Our target was acyl carrier protein from the Rhizobium/Agrobacterium group.

Target sequence: MVSFSVPTDTAVSEIRNRVTKIIGEQLGIADDKIVDTADFSEDLNADSLEVVQIVMEIEEEFGIEIPDAAADSLSTVGDAIRFIQLATT

Starting minibinder: SNEQAYIATMLRMFREVRALYEEAVATGRNLKEVEDAIIETAKEIWRFYRAAAAREPGSAPRLKQVLQQILRQMQAMHKRLQRMARAQQ

Folding the sequences together gives this model.
Amino acid sequence: MVSFSVPTDTAVSEIRNRVTKIIGEQLGIADDKIVDTADFSEDLNADSLEVVQIVMEIEEEFGIEIPDAAADSLSTVGDAIRFIQLATT
Amino acid sequence: SNEQAYIATMLRMFREVRALYEEAVATGRNLKEVEDAIIETAKEIWRFYRAAAAREPGSAPRLKQVLQQILRQMQAMHKRLQRMARAQQ
């Protein structure tokens, strides 16, 4: 059965919490550094392999596929949250 | 079960890029090319893991364990190459 739901503030908050945990564990940084506007490279100091690993863990956590082209366009934490919202609805 | 064959394939892919890494460390040459090869190989091993886990779900936990061990080593290799490249500048 296919169920459609419109993302809500609660659904976005749950996605954000799960993404924050992934990023914090992969980069070894505190959750309060991981804000939606944070750029993975410029603000969180993630290198290219670390970003690839974050994307891999997101794919598995949310049961989605993130093509390389889409992954390359995810510059900020907010970009990732928005992509996950769209891919899971 | 094809679990052992899947593990052998993932380890073979890892050993191939590790050989490139070891040559780059020994010679100081091709540092950027091998950094890129590490990233691409990590993506390839990830995709192989996902396909194998989908075909044999019972193998997924063990394959994920092997994948994570490989990715940790690849991250260490990648960071070392980055440090060496900065030292040459």

The structures were generated by a model and the effects on binding were predicted from them, so nothing here was measured.

## Step 1: H78I

I'd call H78I a loser for predicted binding, so the starting design remained the parent, our best design so far. H78, on the binder's third helix, rested against the target's L49, and isoleucine did too. Elsewhere, though, binder I39 lost touch with that leucine, and binder K79 lost its salt bridge to target E50. My inference is that isoleucine, which branches close to the backbone, fitted this corner less comfortably.

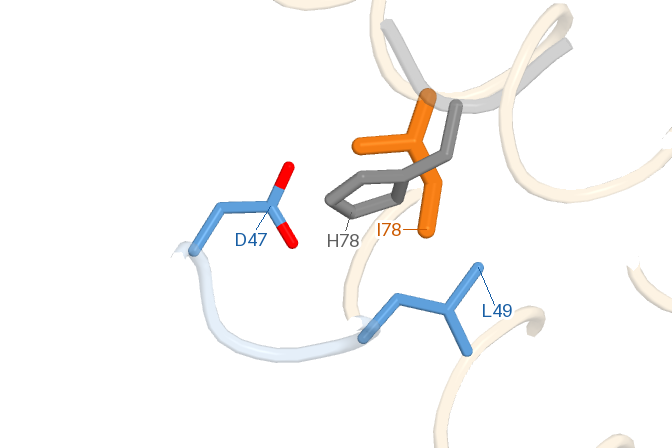
H78I near target D47 and L49, with the old side chain in gray, the new one in orange and the target's residues in blue. Each close-up shows one of several predicted models, with close polar atoms joined by dashes; a bond that most other predictions lack is treated as absent in the text.

## Step 2: I39E and R47P

With I39E and R47P, both on the second helix, predicted affinity went sharply down. In the parent, I39 lay against target S48 and L49, and R47 formed a salt bridge with target D68. The variant could not be placed reliably on the target, so I had no new contacts to read. Glutamate brought a negative charge toward an acidic protein, while proline removed a positive one and may have disrupted the helix. Either could have done the damage.

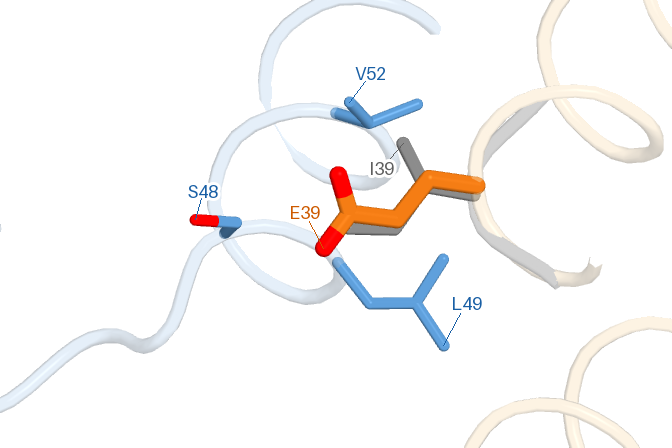
I39E beside target S48, L49 and V52, with the variant overlaid on the parent's pose.

## Step 3: Y49N

Y49N was a loss for predicted binding. The binder's Y49 had reached from the second helix to hydrogen-bond with target E60, whereas asparagine found no lasting partner. Binder Q75 also traded its hydrogen bond to target E50 for contact with target L49. Asparagine can donate hydrogen bonds perfectly well, but here it was probably too short.

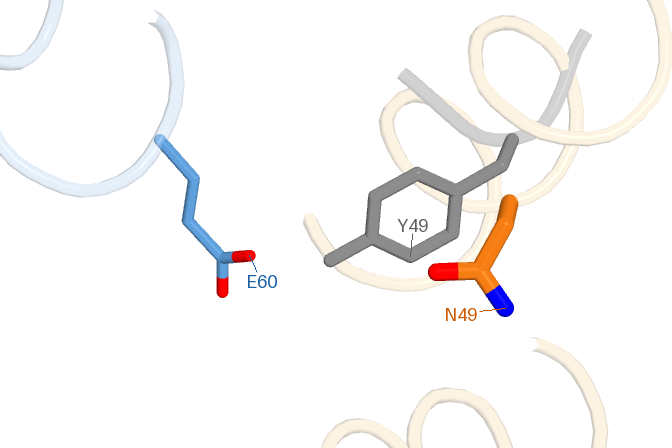
Y49N on the binder, shown with target E60.

## Step 4: W46F and K64D

Together, W46F and K64D greatly weakened predicted binding. On the second helix, W46 had covered target M56 and E60 while hydrogen-bonding to target E59. Phenylalanine kept the packing but had no donor for that bond. On the third helix, K64 had formed salt bridges with target E57 and E60, and aspartate, which those glutamates should repel, held on to nothing. Both mutations removed something plausibly useful, and I can't divide the blame.

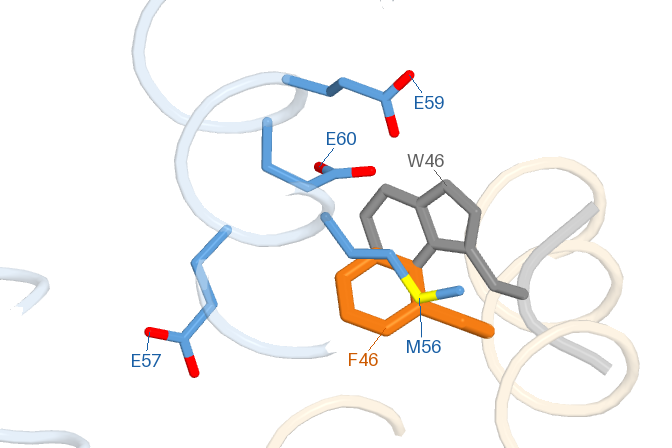
W46F among target M56, E57, E59 and E60.

## Step 5: W46Y and H78M

The next entry, W46Y with H78M, showed essentially no change from the parent in predicted binding, and was not kept. Tyrosine still lay against target M56 and still hydrogen-bonded to target E59, while methionine preserved histidine's contact with target L49. That suggested another large ring with a donor could stand in for tryptophan, although the two mutations might have had offsetting effects.

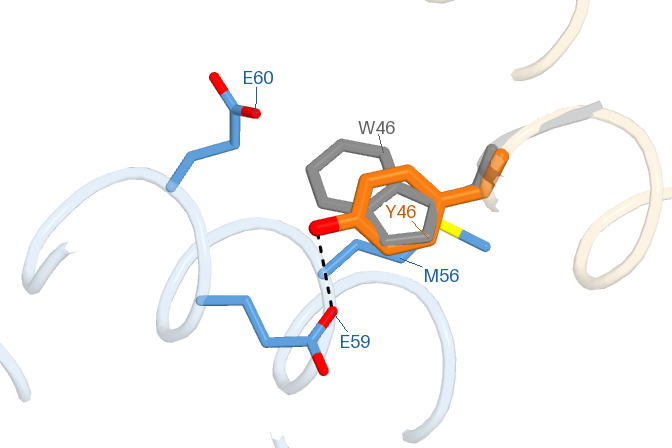
W46Y with target M56, E59 and E60.

## Step 6: I38V

Following I38V, the complex was predicted to be about equally stable, and the parent stayed. This second-helix position only grazed target L49 with either side chain, so trimming a carbon probably mattered little. Notice that the neighbouring I39 lost its packing against target S48 and L49 at no clear cost. A contact can vanish from a model without changing the outcome.

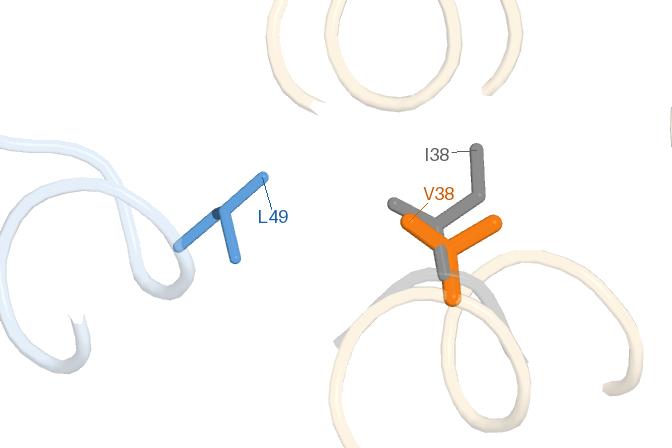
I38V near target L49.

## Step 7: W46H

I'd put W46H among the losers for predicted binding. Here we saw position 46 changed on its own. Histidine still touched target M56, but gave up the packing against target E60 and the hydrogen bond to target E59. Histidine is aromatic and has a donor, so those properties alone were apparently insufficient. The position seemed to need the reach of tryptophan or tyrosine as well.

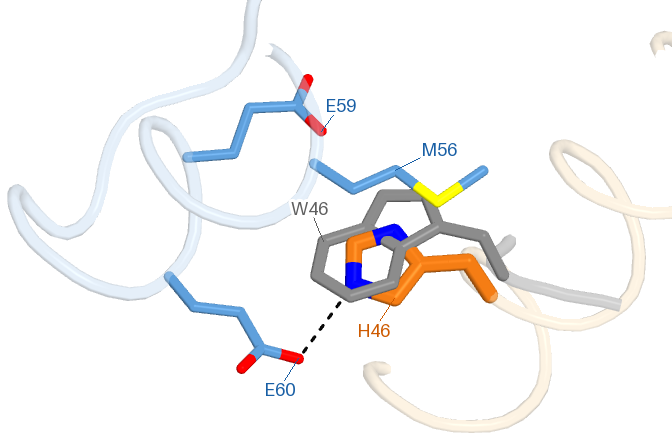
W46H alongside target M56, E59 and E60.

## Step 8: A42M

For A42M, predicted affinity went down. The alanine, on the second helix, had just brushed target L49 and M56, and methionine pressed against both and against target Q53. Meanwhile, binder Q75 lost its hydrogen bond to target E50 and settled against L49 and Q53, and binder I39 let go of target S48. I suspect the larger side chain crowded a spot where the helix already sat close, so the added contact did not pay.

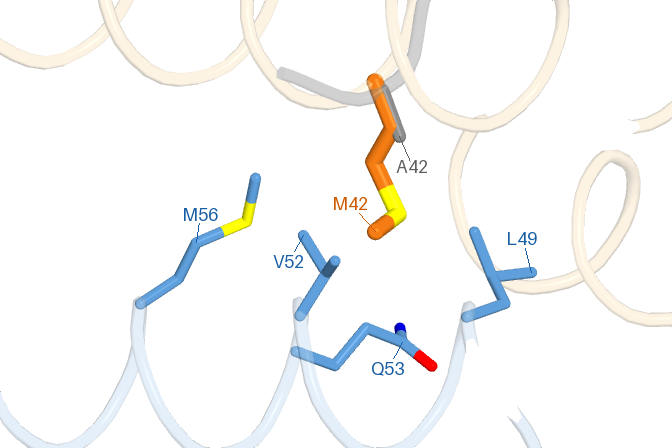
A42M facing target L49, V52, Q53 and M56.

## Step 9: E44R

E44R was a gain for predicted binding, and this variant became the parent. The contacts didn't explain it: neither residue at this second-helix position engaged the target consistently, and the only change was that binder I39 lost contact with target S48. One possibility is longer-range electrostatics. The target's binding surface was rich in acidic residues, and replacing a negative charge with a positive one could have helped from a distance.

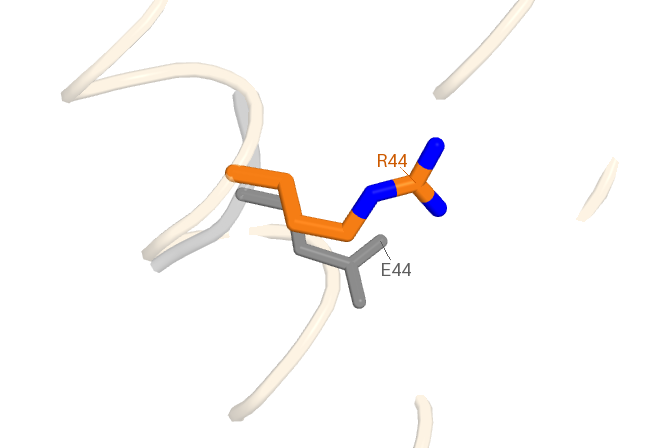
E44R on the binder, with no target residue near enough to draw.

## Step 10: H78F

H78F greatly improved predicted binding, and it was carried forward with E44R. Phenylalanine kept the contact with target L49 and also lay against target D47. Nearby, binder Q75 gained a hydrogen bond to that aspartate, although binder I39 slipped off the leucine. Compare the isoleucine in step 1, which was also hydrophobic. Shape seemed to matter, with a broad, flat, nonpolar ring covering this patch better than a branched chain or histidine's smaller, polar ring.

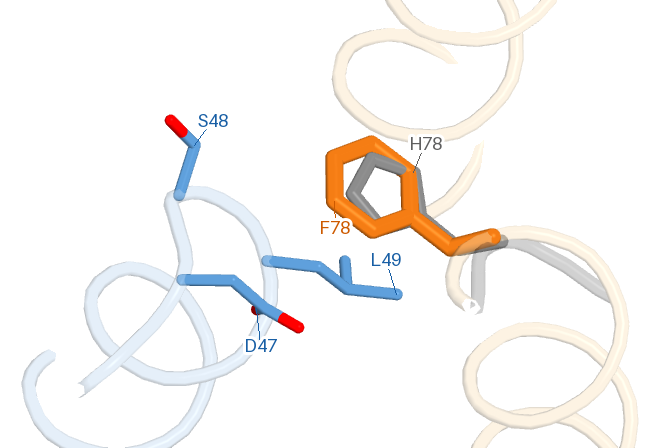
H78F beside target D47, S48 and L49.

## Step 11: Y49G and R50F

Y49G with R50F was a large regression from the parent in predicted binding. Glycine abandoned the tyrosine's hydrogen bond and packing with target E60. Phenylalanine leaned on that glutamate, but could not replace R50's salt bridge to target E59. The losses spread, taking binder W46's hydrogen bond to E59 and binder K64's salt bridge to E60. The pair apparently unravelled a polar network, and glycine may also have loosened the second helix.

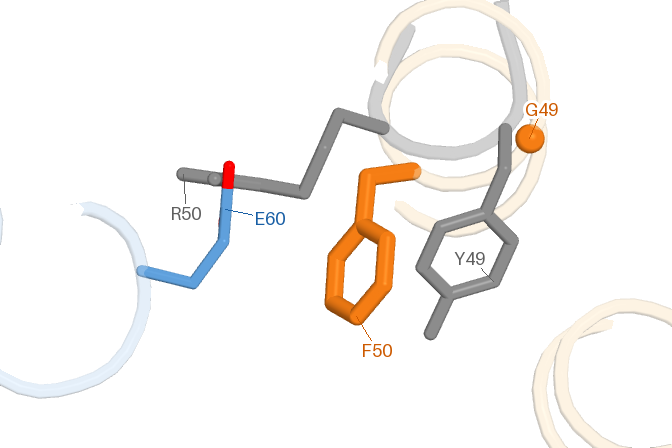
R50F and Y49G near target E60, with the parent binder overlaid on the variant's pose.

## Step 12: W46A and K64R

Following W46A and K64R, the modelled complex was far less stable. Alanine retained contact with target M56 but lost the tryptophan's hold on target E59 and E60. Arginine formed salt bridges with target E57 and E60, where the parent's lysine reached only E60, and binder L67 and L71 came against M56. Those additions were not enough. Given step 7, I suspect the missing ring, though K64R was never tried alone.

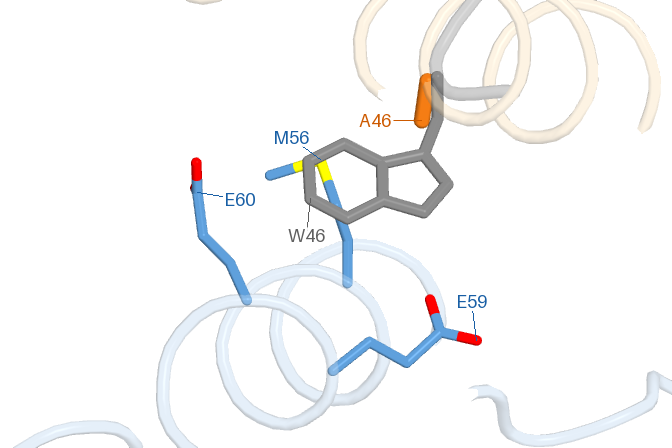
W46A opposite target M56, E59 and E60.

## Step 13: I39T and R47A

I'd call I39T with R47A a heavy loser for predicted binding. In this parent, I39 only skimmed target S48, L49 and V52, and threonine actually added a hydrogen bond to the serine. Alanine, however, removed the salt bridge to target D68. The hydrogen bonds from binder Y49 to target E60 and from binder Q75 to target D47 also disappeared. Losing the arginine was a plausible cause, but as in step 2, position 39 changed with it.

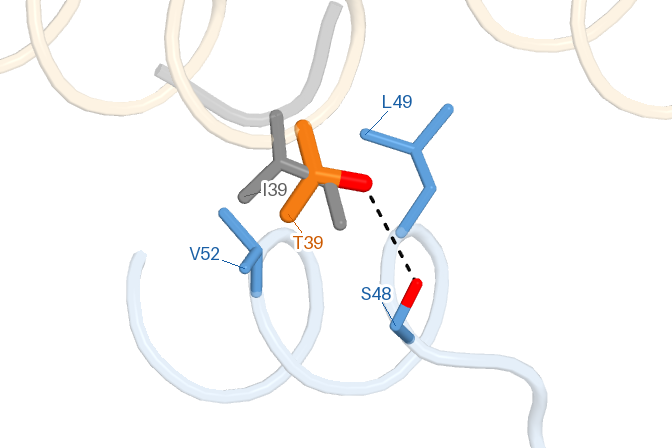
I39T with target S48, L49 and V52.

## Step 14: W46M and Q75V

With W46M and Q75V, expected affinity went steeply down. Methionine, like histidine and alanine before it, held only target M56. On the third helix, Q75 had hydrogen-bonded to target D47 and Q53 while resting against target L49 and E50. Valine kept just the leucine contact, and binder K79 lost its salt bridge to D47. My reading is that nonpolar contact alone was insufficient, though I can't say which site cost more.

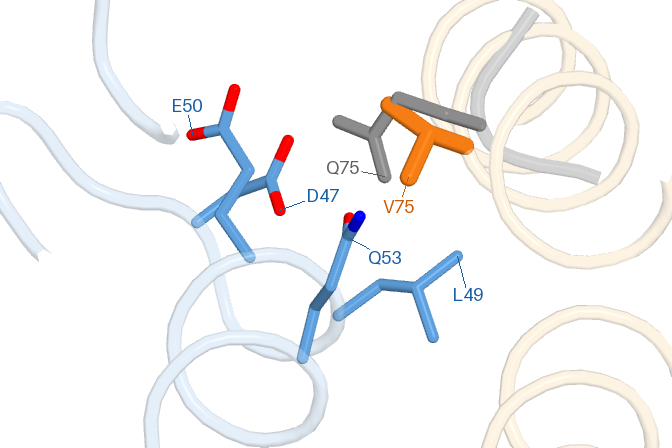
Q75V among target D47, L49, E50 and Q53.

## Step 15: I39D

I39D was a large loss for predicted binding. Isoleucine had made only glancing contact with target S48, L49 and V52, yet with aspartate no trustworthy bound arrangement emerged. A carboxylate is costly to strip of water, especially beside nonpolar residues on an acidic protein, and that may have been the trouble. It also suggested that I39E could have contributed in step 2. Even a lightly engaged position can be selective about its chemistry.

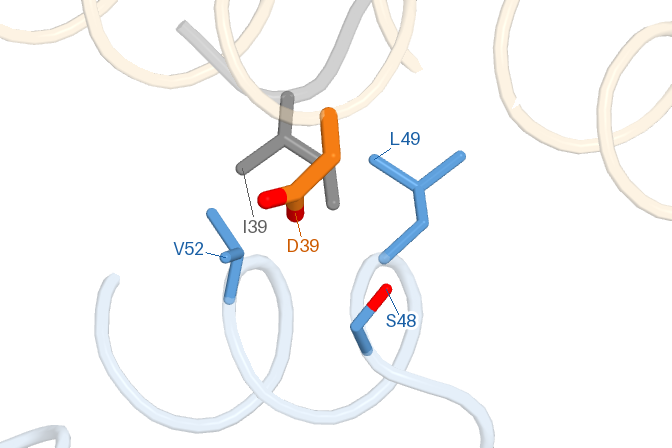
I39D shown with target S48, L49 and V52.

## Step 16: K43R and Q68K

K43R and Q68K together improved predicted binding, and both were kept. On the second helix, arginine preserved the lysine's packing against target V52 and D68 and its salt bridge to D68, then added a bridge to target D72. Binder I39 settled against target L49 and V52, and binder L71 against target M56. The binder's position 68, on the third helix, had no stable partner before or after. The new bridge is a tempting explanation, but Q68K added positive charge, and step 9 showed that a mutation without contacts could matter.

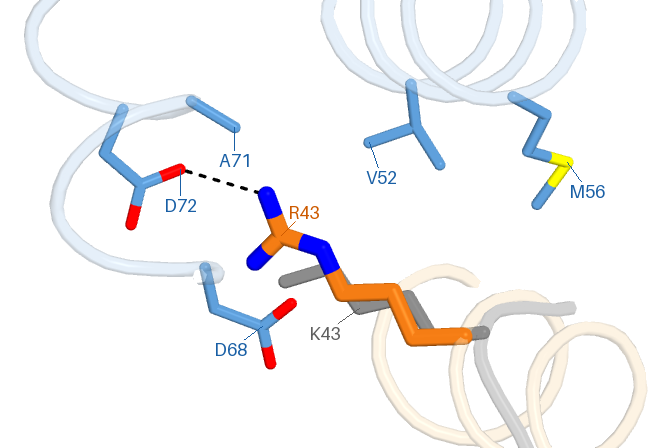
K43R near target V52, M56, D68, A71 and D72.

## What this target wants from a binder

The best design overall carried K43R, E44R, Q68K and H78F. It was predicted to bind far better than the starting design, and its interface was modelled with confidence.

Final sequence: SNEQAYIATMLRMFREVRALYEEAVATGRNLKEVEDAIIETARRIWRFYRAAAAREPGSAPRLKQVLKQILRQMQAMFKRLQRMARAQQ

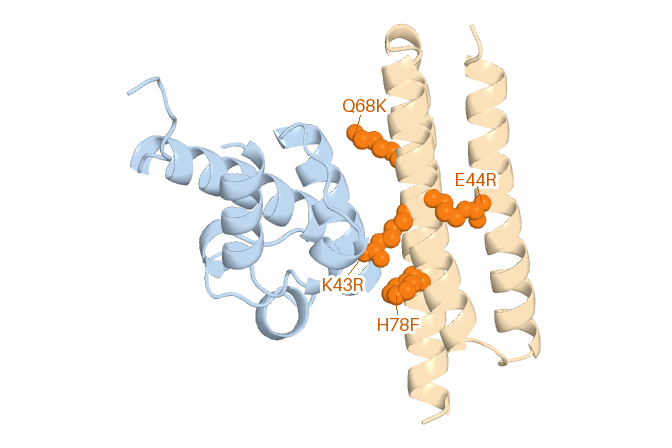
The whole final complex, with the target in pale blue, the binder in pale orange and the side chains that differ from the start as orange spheres.

So what did the predictions favor? First, they favored covering the target's L49, V52 and M56 with side chains of suitable shape. On the binder, that meant phenylalanine at 78, isoleucine at 39 and a small alanine at 42. Position 46 did best with a large ring that could lie on target M56 and hydrogen-bond to target E59. Tryptophan did that, and tyrosine was a possible substitute.

Second, they favored positive charges and long hydrogen-bonding side chains around that patch. Binder R43, R47, R50 and K64 served the target's E59, E60, D68 and D72, and binder K79 paired with target D47 and E50. Binder Y49 reached target E60, and binder Q75 reached target D47 and Q53. Most of these were never changed alone, so their individual weights remained uncertain. Arginine in place of glutamate at 44 helped even without direct contact.

Finally, the predictions went against variants with an acidic residue at binder position 39 or 64, extra bulk at 42, isoleucine at 78, or proline or glycine in the second helix, though some of those came only in paired mutations. Most consistently, they disfavored replacements at 46 and 49 that could no longer hydrogen-bond to the target's glutamates.